# Mutating a minibinder against a bacterial Aha1-like protein

The target is a bacterial protein containing an Activator of Hsp90 ATPase homologue 1/2-like C-terminal domain.

Target sequence: MNSTHTATPEFSITRTFDVPRELVWRAWTEEDQLAQWLRPFGVSTDSVAFDVRVGGRYSYTMTNDETGETFPTGGVFLEVEPMDRLVFTWGEPDAPVETAPVITLTFVANEPARTELVFHLRGFEGRPGDGFVYDGWDEALRNFGRHLAGEPLA

Starting minibinder: MSKEEILRRARKAAKEGDNKEILEIFKEVKKIMGMLSAYIYPRVVVYVRKGDKEKINRILDSLERFFNR

Here is the predicted structure of the unmutated complex.
């Protein structure tokens, strides 16, 4: 029996937002916006630093609201195509680029005031209800939608 | 502590609603998983408080798969 996976695991989450693509892009690239929504439920995010350029580094610190325990997080931007595509590593802030999981964001504007965001993560299996990385990113993206709508976040 | 023992203790703590034990276990989980444990722990605490054993066990199944990847 294999002790490791035989193929690179991955999953995608697709969401549609009733806002222009420019606003979706800014909410993913502006530090003061990221600090509000970039978190699963029950977590606070601070110390957001995003150098959004190829080879730029980013970091943020997640804190469990119940226990106060902190989880430094970060990576490196691999591709930056404004309002089209953003590709970056995700994990421990000092994780090697060649082994870290990779998030690919694709911003699709089929209508001027409506944007489809495709969130793809290479490095983890994920399914709705897994209680782990898929569900955590689903929660973050639900807060993202609330943030774009000017609604209270969970 | 071994991954196997972490899972055994976690399933027991979740069944019993033992929030204090859950916190102790997640200190050990963080050593293995680092920042990824931020994506599990808040949800486990909520489900333990609600007594939702099915969802707790789904989370533990995901953790077990991660440990065995």
């Amino acid at each position: 029996m294999n002790s490791t996976h035989t193929a690179t695991p991955e999953f995608s989450i697709t969401r549609t937002f009733d806002v222009p693509r420019e606003l979706v892009w800014r909410a993913w690239t502006e530090e003061d916006q990221l600090a509000q929504w970039l978190r699963p439920f029950g977590v606070s995010t601070d110390s957001v630093a995003f150098d959004v350029r190829v080879g730029g580094r980013y970091s943020y610190t997640m804190t469990n609201d119940e226990t106060g325990e902190t989880f430094p997080t970060g990576g490196v931007f691999l591709e930056v195509e404004p309002m089209d595509r953003l590709v970056f590593t995700w994990g421990e802030p000092d994780a090697p680029v060649e082994t870290a999981p990779v998030i690919t964001l694709t911003f699709v504007a089929n209508e001027p005031a409506r944007t489809e965001l495709v969130f793809h993560l290479r490095g983890f299996e994920g399914r709705p209800g897994d209680g782990f990385v898929y569900d955590g990113w689903d929660e973050a993206l639900r807060n993202f939608g609330r943030h774009l709508a000017g609604e209270p976040l969970a | 502590m071994s991954k196997e023992e972490i899972l055994r203790r976690a399933r027991k703590a979740a069944k019993e609603g033992d929030n204090k034990e859950i916190l102790e276990i997640f200190k050990e989980v963080k050593k293995i998983m680092g920042m990824l444990s931020a994506y599990i722990y808040p949800r486990v605490v909520v489900y333990v408080r609600k007594g939702d054993k099915e969802k707790i066990n789904r989370i533990l199944d995901s953790l077990e798969r991660f440990f065995n990847r």

All structures and binding effects described here, however plausible, are computed predictions rather than measurements.

## Trial 1: M35Q/I40L

Against the running best, initially the starting design, M35Q/I40L likely loses on binding. In the binder's third helix, Gln35 keeps methionine's contacts with target Trp90, Gly91 and Glu92, including the backbone hydrogen bond to Glu92, but loses Thr73. Leu40, like isoleucine, meets target Phe132. A polar amide may suit the surface around Trp90 less well than methionine, although neither mutation is tested alone.

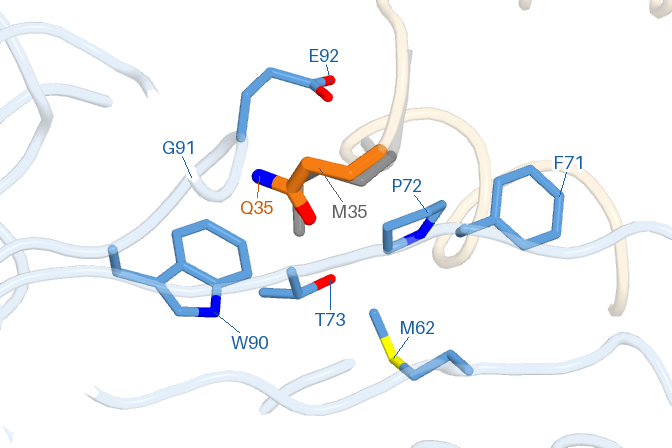
M35Q beside target Thr73, Trp90, Gly91 and Glu92, with the old side chain gray, the new one orange and target residues blue. In every panel, a dashed line is a polar contact in that particular model; the discussion ignores those that don't recur across predictions.

## Trial 2: I59V/R65M

Relative to the running best, I59V/R65M seems to leave complex formation essentially unaffected. In the binder's fourth helix, the smaller Val59 still reaches target Gly131. Met65 removes a positive charge near target Arg127 and touches Glu125 instead. Relieving that repulsion brings no evident net gain, and the starting design is retained.

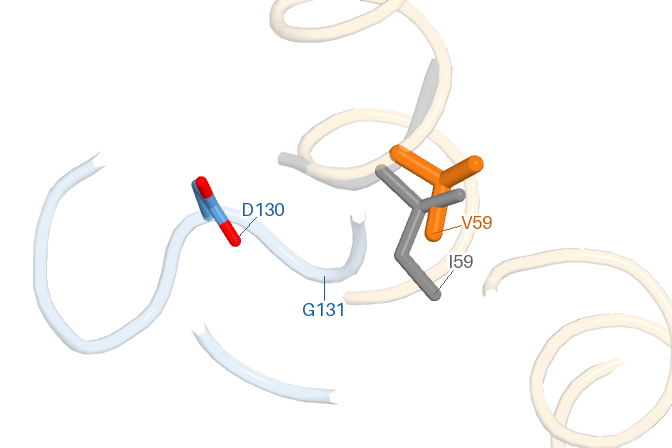
I59V near target Asp130 and Gly131.

## Trial 3: Y39S/I40T

The sequence containing Y39S/I40T is predicted to bind more loosely than the running best. Binder Tyr39 lies among target Pro40, Met62, Trp90, Phe132, Gly136 and Trp137, a largely hydrophobic pocket. Serine keeps Pro40 and hydrogen-bonds to the Phe132 backbone, but loses the rest. Binder Thr40 stays against Phe132 and adds a hydrogen bond to the target's Gly131 backbone. These bonds probably cannot repay the loss of a buried ring.

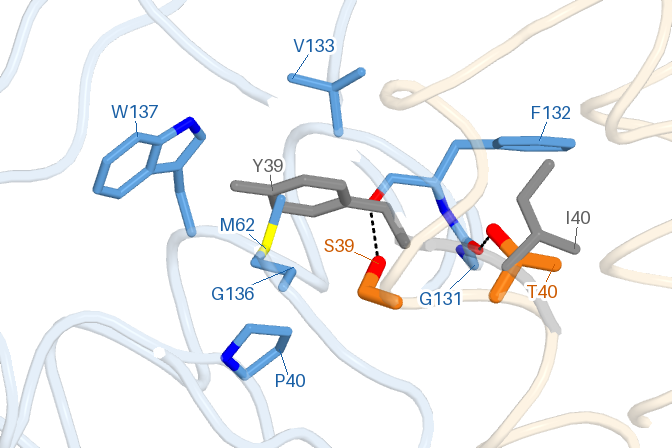
Y39S/I40T among target Pro40, Met62, Gly131, Phe132 and Trp137.

## Trial 4: L36F/R43F

The L36F/R43F variant has stronger predicted binding than the running best. Binder Phe36 keeps target Trp90 and Phe124, trading Phe132 for Gly91 and Pro101. Binder Phe43 gives up arginine's salt bridge to target Glu139 and hydrogen bond to Gly131, and instead lies across Gly131, Asp135, Gly136 and Glu139. Glycines leave backbone exposed, which may suit a flat ring even between acidic residues. Binder Tyr39 also gains target Val133. Both mutations are carried forward, their contributions unresolved.

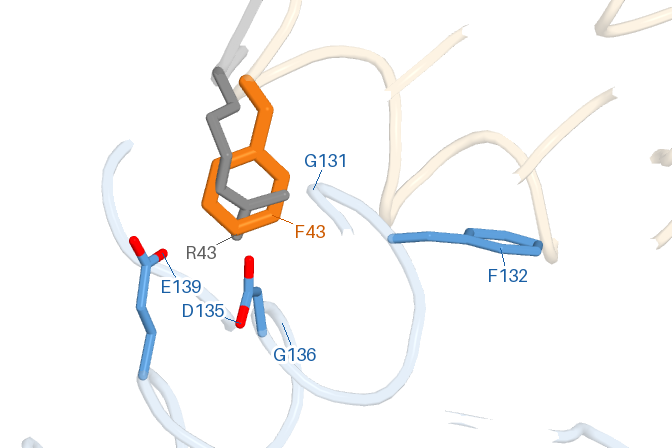
R43F beside target Gly131, Asp135, Gly136 and Glu139.

## Trial 5: A38L/Y39K

For mutant A38L/Y39K, predicted binding is greatly diminished. No reliable complex emerges, so only the former contacts can guide interpretation. Binder Ala38 sits against target Met62 and Phe71, where leucine may be too large, while lysine would bring a charge into the hydrophobic pocket that holds binder Tyr39.

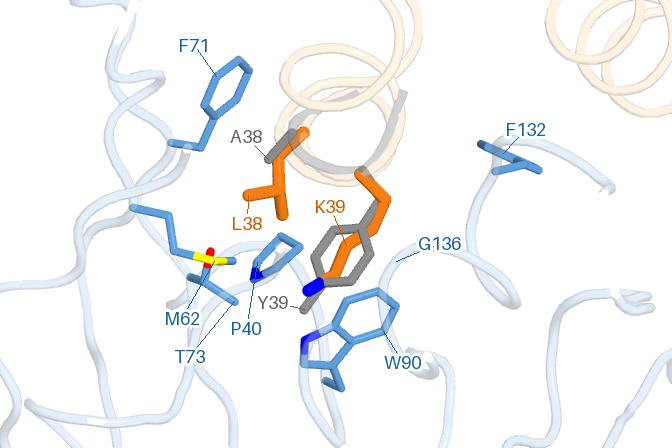
A38L/Y39K with target Pro40, Met62, Phe71, Trp90 and Phe132.

## Trial 6: A38G/P42M/F43V/I59K

Against the running best, A38G/P42M/F43V/I59K likely loses heavily on binding, and its placement on the target is uncertain. In the binder, Gly38 removes the methyl group facing target Met62 and Phe71, and Val43 removes the ring over Gly131 and Gly136. Met42 replaces a proline that only grazes the target, and Lys59 puts a charge where isoleucine meets target Gly131. The loss cannot be apportioned among them.

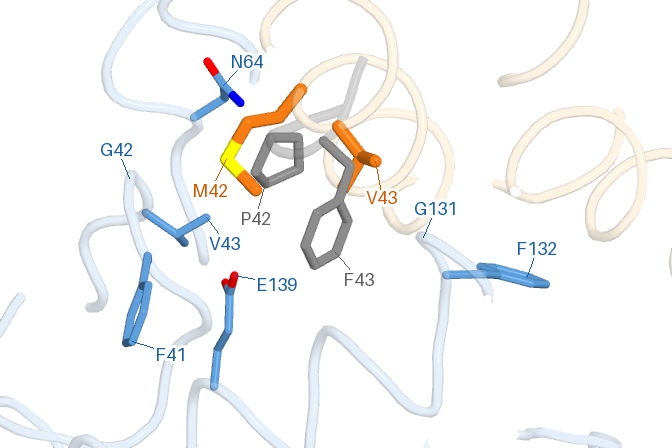
P42M/F43V, laid onto the earlier design's pose, near target Phe41, Val43, Asn64 and Gly131.

## Trial 7: S37P/R69H

Relative to the running best, S37P/R69H seems to disfavor complex formation. Binder position 37 only brushes target Phe71 with either side chain, but proline may disturb the helix carrying the main contacts, and binder Tyr39 does lose target Val133. At the binder's C-terminus, His69 exchanges arginine's hydrogen bond to the target's Gly123 backbone for contact with Pro9. Either change could be responsible.

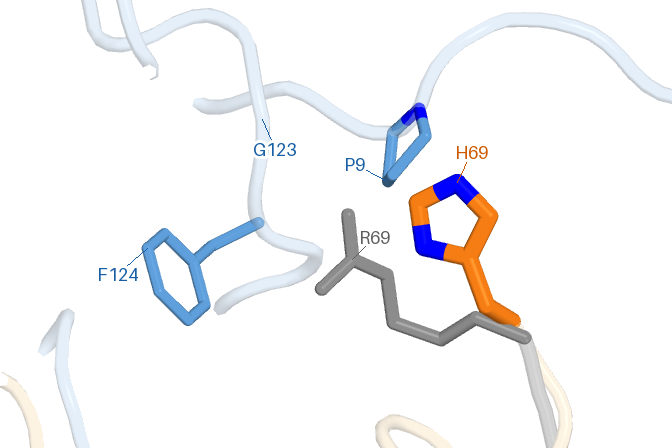
R69H near target Pro9, Gly123 and Phe124.

## Trial 8: F43T/F66M

The sequence containing F43T/F66M is predicted to bind far more loosely than the running best. Binder Thr43 makes no persistent contact with the target, whereas Met66 retains phenylalanine's partners, target Phe124 and Phe132. Binder Ser62 also loses its contact with Phe132. The surface uncovered at position 43 is the more apparent explanation, though methionine may also fit less well.

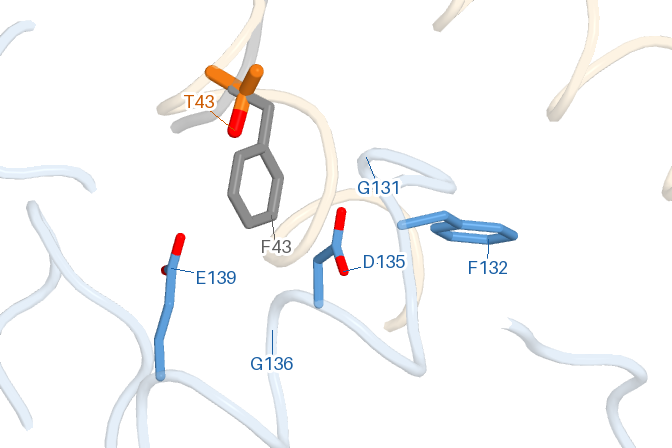
F43T beside target Gly131, Asp135, Gly136 and Glu139.

## Trial 9: F43L/V45F

The F43L/V45F variant has weaker predicted binding than the running best. Binder Leu43 keeps target Gly131 but loses Asp135, Gly136 and Glu139. Binder Phe45 adds target Thr67 to valine's contact with Glu66, apparently without compensating. Hydrophobicity alone therefore seems insufficient at position 43, where the ring's reach and shape may matter.

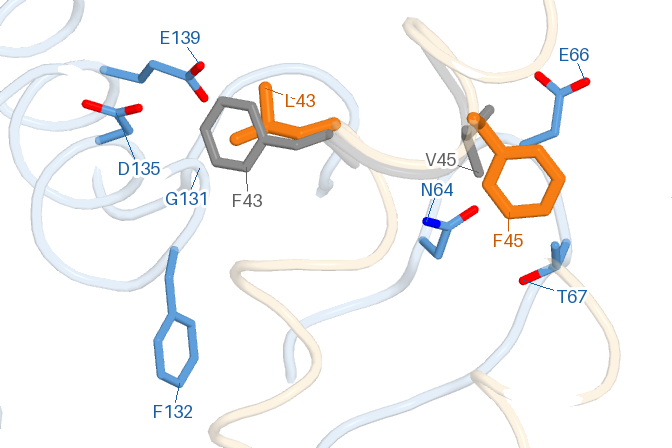
F43L/V45F with target Glu66, Thr67, Gly131, Asp135 and Glu139.

## Trial 10: G34K/F66Y

For mutant G34K/F66Y, predicted binding is roughly preserved. Lys34, in a binder loop, rests against target Glu92, which glycine hardly reaches. Binder Tyr66 keeps the aromatic contacts with target Phe124 and Phe132, suggesting room for a hydroxyl group. Neither mutation is carried forward.

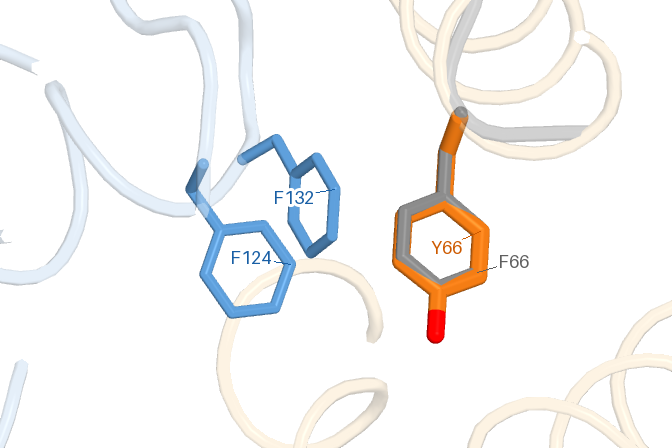
F66Y beside target Phe124 and Phe132.

## Trial 11: A38W/Y39W

Against the running best, A38W/Y39W likely loses on binding by a wide margin, and no dependable binding geometry is found. Binder Ala38 already touches target Met62 and Phe71, and binder Tyr39 already reaches Trp90 and Trp137 in the adjoining pocket. Neighboring tryptophans probably overfill this space, although either alone remains untested.

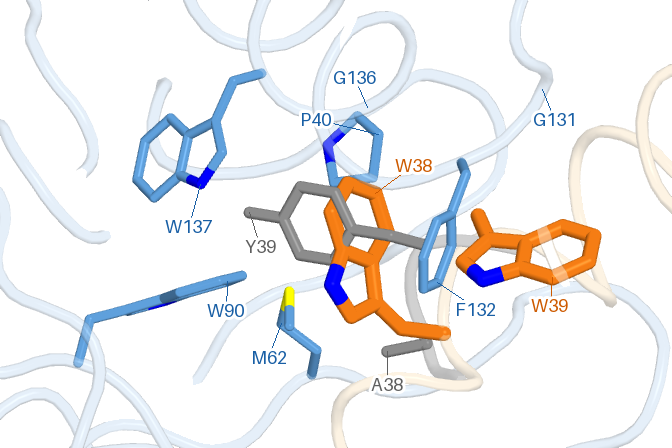
A38W/Y39W among target Pro40, Met62, Trp90, Phe132 and Trp137.

## Trial 12: M33F/F43I

Relative to the running best, M33F/F43I seems to strongly disfavor complex formation. In the binder's second helix, Phe33 meets target Phe132 as methionine does. Binder Ile43 retains only target Gly131, and binder Tyr39, Ser62 and Arg69 also lose contacts. The result again suggests a preference for the ring at position 43, though the bulkier Phe33 may contribute.

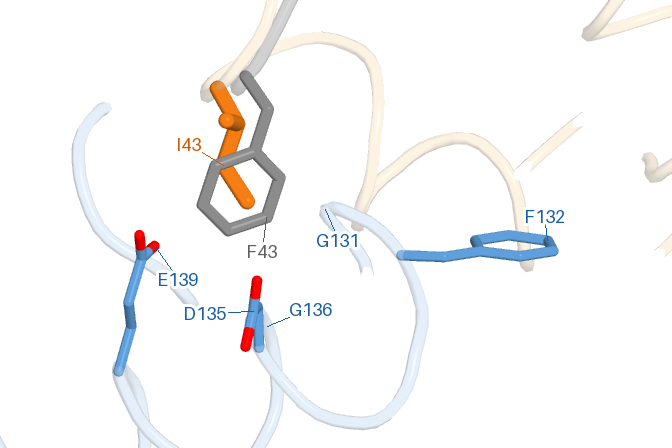
F43I beside target Gly131, Asp135, Gly136 and Glu139.

## Trial 13: I40M/S62T

The sequence containing I40M/S62T is predicted to bind more tightly than the running best. Binder Met40 and Thr62 both touch target Phe132, as their predecessors do. Thr62 keeps the hydrogen bond to the target's Asp130 backbone but loses its other contact with that residue, and binder Tyr41 gains target Thr67. These small shifts do not explain the gain, though a flexible methionine and an added methyl group may fit Phe132 more closely. Both mutations join the running best.

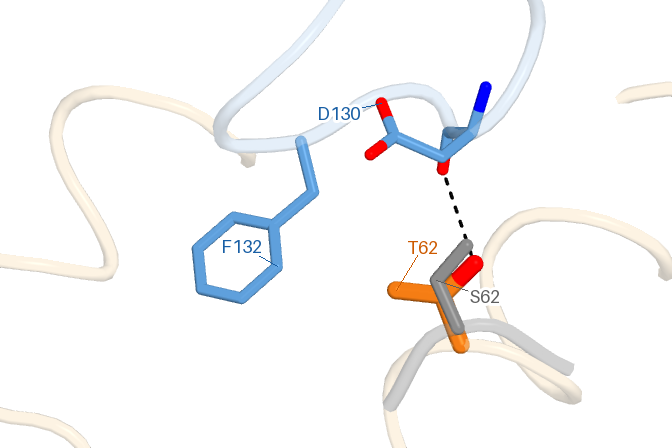
S62T beside target Asp130 and Phe132.

## Trial 14: A38R/Y41V/F43L/R65A

The A38R/Y41V/F43L/R65A variant has much weaker predicted binding than the running best and cannot be placed with confidence. In the binder, Arg38 brings bulk and charge to target Met62 and Phe71, while Leu43 again removes a ring. Val41 replaces a tyrosine lying along target Asn64, Thr67, Glu69 and Phe71, and Ala65 removes a salt bridge that arginine now makes with target Glu125. No single cause can be assigned.

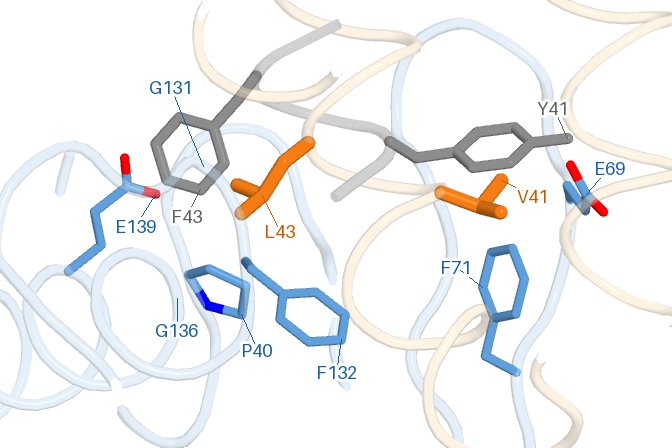
Y41V/F43L with target Glu69, Phe71, Gly131, Gly136 and Glu139.

## Trial 15: K30V/P42L/F43L/V45I

For mutant K30V/P42L/F43L/V45I, predicted binding is sharply diminished, with no trustworthy arrangement of the chains. Binder Val30 cannot reproduce lysine's salt bridge to target Glu69 or its hydrogen bond to the Thr70 backbone. Binder Leu42 and Ile45 enlarge side chains facing target Val43 and Glu66, respectively. These changes may compound the loss of binder Phe43.

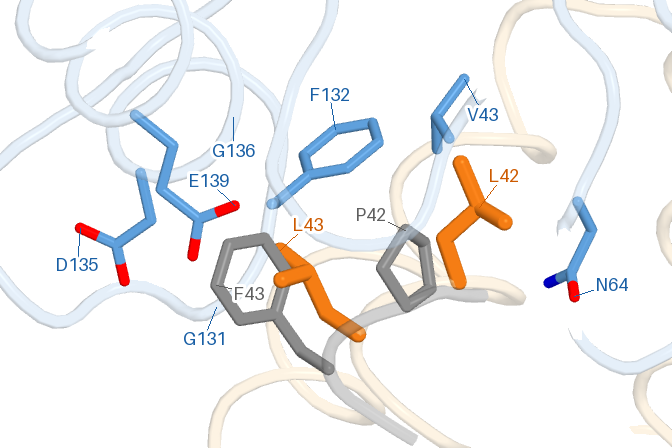
P42L/F43L near target Val43, Asn64, Gly131 and Asp135.

## Trial 16: Y39F/Y41V/R49K/I59L

Against the running best, Y39F/Y41V/R49K/I59L likely wins on binding. Binder Phe39 keeps all of tyrosine's pocket contacts while shedding a hydroxyl that may be costly to bury. Binder Lys49 preserves the salt bridge to target Glu66, and Leu59 settles against target Gly131, which isoleucine now only skims. Binder Val41 gives up most of tyrosine's contacts, so that ring appears dispensable here. The mutations are carried forward together, with none individually credited.

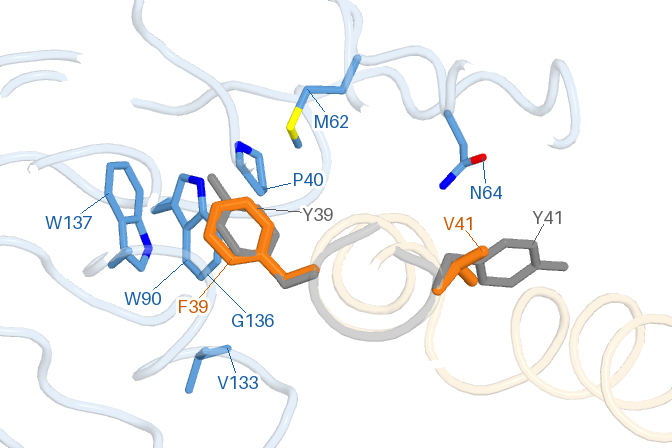
Y39F/Y41V with target Pro40, Met62, Asn64, Trp90 and Trp137.

## Trial 17: K30E/M35S/F43M/F66G

Relative to the running best, K30E/M35S/F43M/F66G seems to disfavor complex formation severely, leaving no credible model of the interface. Binder Glu30 reverses the charge beside target Thr70 and Phe71, near acidic Glu69. Ser35 shortens the binder's reach toward target Trp90, and Met43 and Gly66 remove the rings against target Gly136 and Phe124, respectively. The cost is probably cumulative.

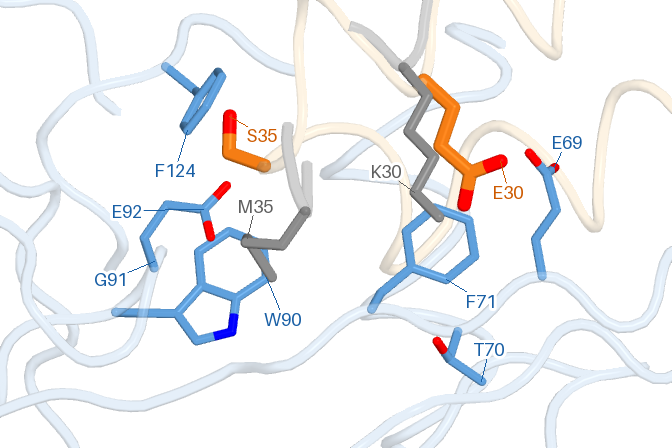
K30E/M35S, laid onto the earlier design's pose, near target Glu69, Phe71, Trp90 and Glu92.

## The final design and the target's preferences

The best design comes from trial 16 and carries L36F/Y39F/I40M/Y41V/R43F/R49K/I59L/S62T. Its interface is modelled with confidence, and its predicted binding is far stronger than that of the starting design.

Final minibinder: MSKEEILRRARKAAKEGDNKEILEIFKEVKKIMGMFSAFMVPFVVVYVKKGDKEKINRLLDTLERFFNR

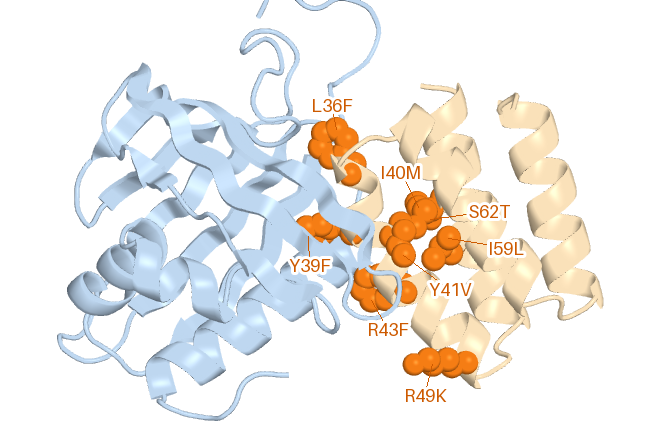
The final complex, with the target pale blue, the binder pale orange and side chains that differ from the start as orange spheres.

The predictions favor a hydrophobic interface centered on the binder's third helix. Position 39 suits phenylalanine or tyrosine in the pocket lined by target Met62, Trp90, Phe132 and Trp137. Phenylalanine is favored at 43, across target Gly131, Asp135, Gly136 and Glu139, and accompanies the gains at 36, beside target Trp90 and Phe124. Binder Met35 and a small Ala38 complete this face.

Around target Phe132, the favored binder has methionines at 33 and 40, an aromatic ring at 66, and threonine at 62, which also hydrogen-bonds to target Asp130. At the margins, binder Lys30 reaches the target's Thr70 backbone, while Lys49 and Arg65 pair with target Glu66 and Glu125. Binder positions 34, 41, 59 and 65 appear to tolerate some variation.

Since every trial combines mutations, these preferences remain inferences. The predictions argue against replacing Phe43 with smaller or aliphatic side chains, placing small polar or charged residues at 39, and crowding position 38, alone or alongside a larger ring at 39 being a distinction they cannot fully resolve. More tentatively, they discourage polar residues at 35 and proline at 37.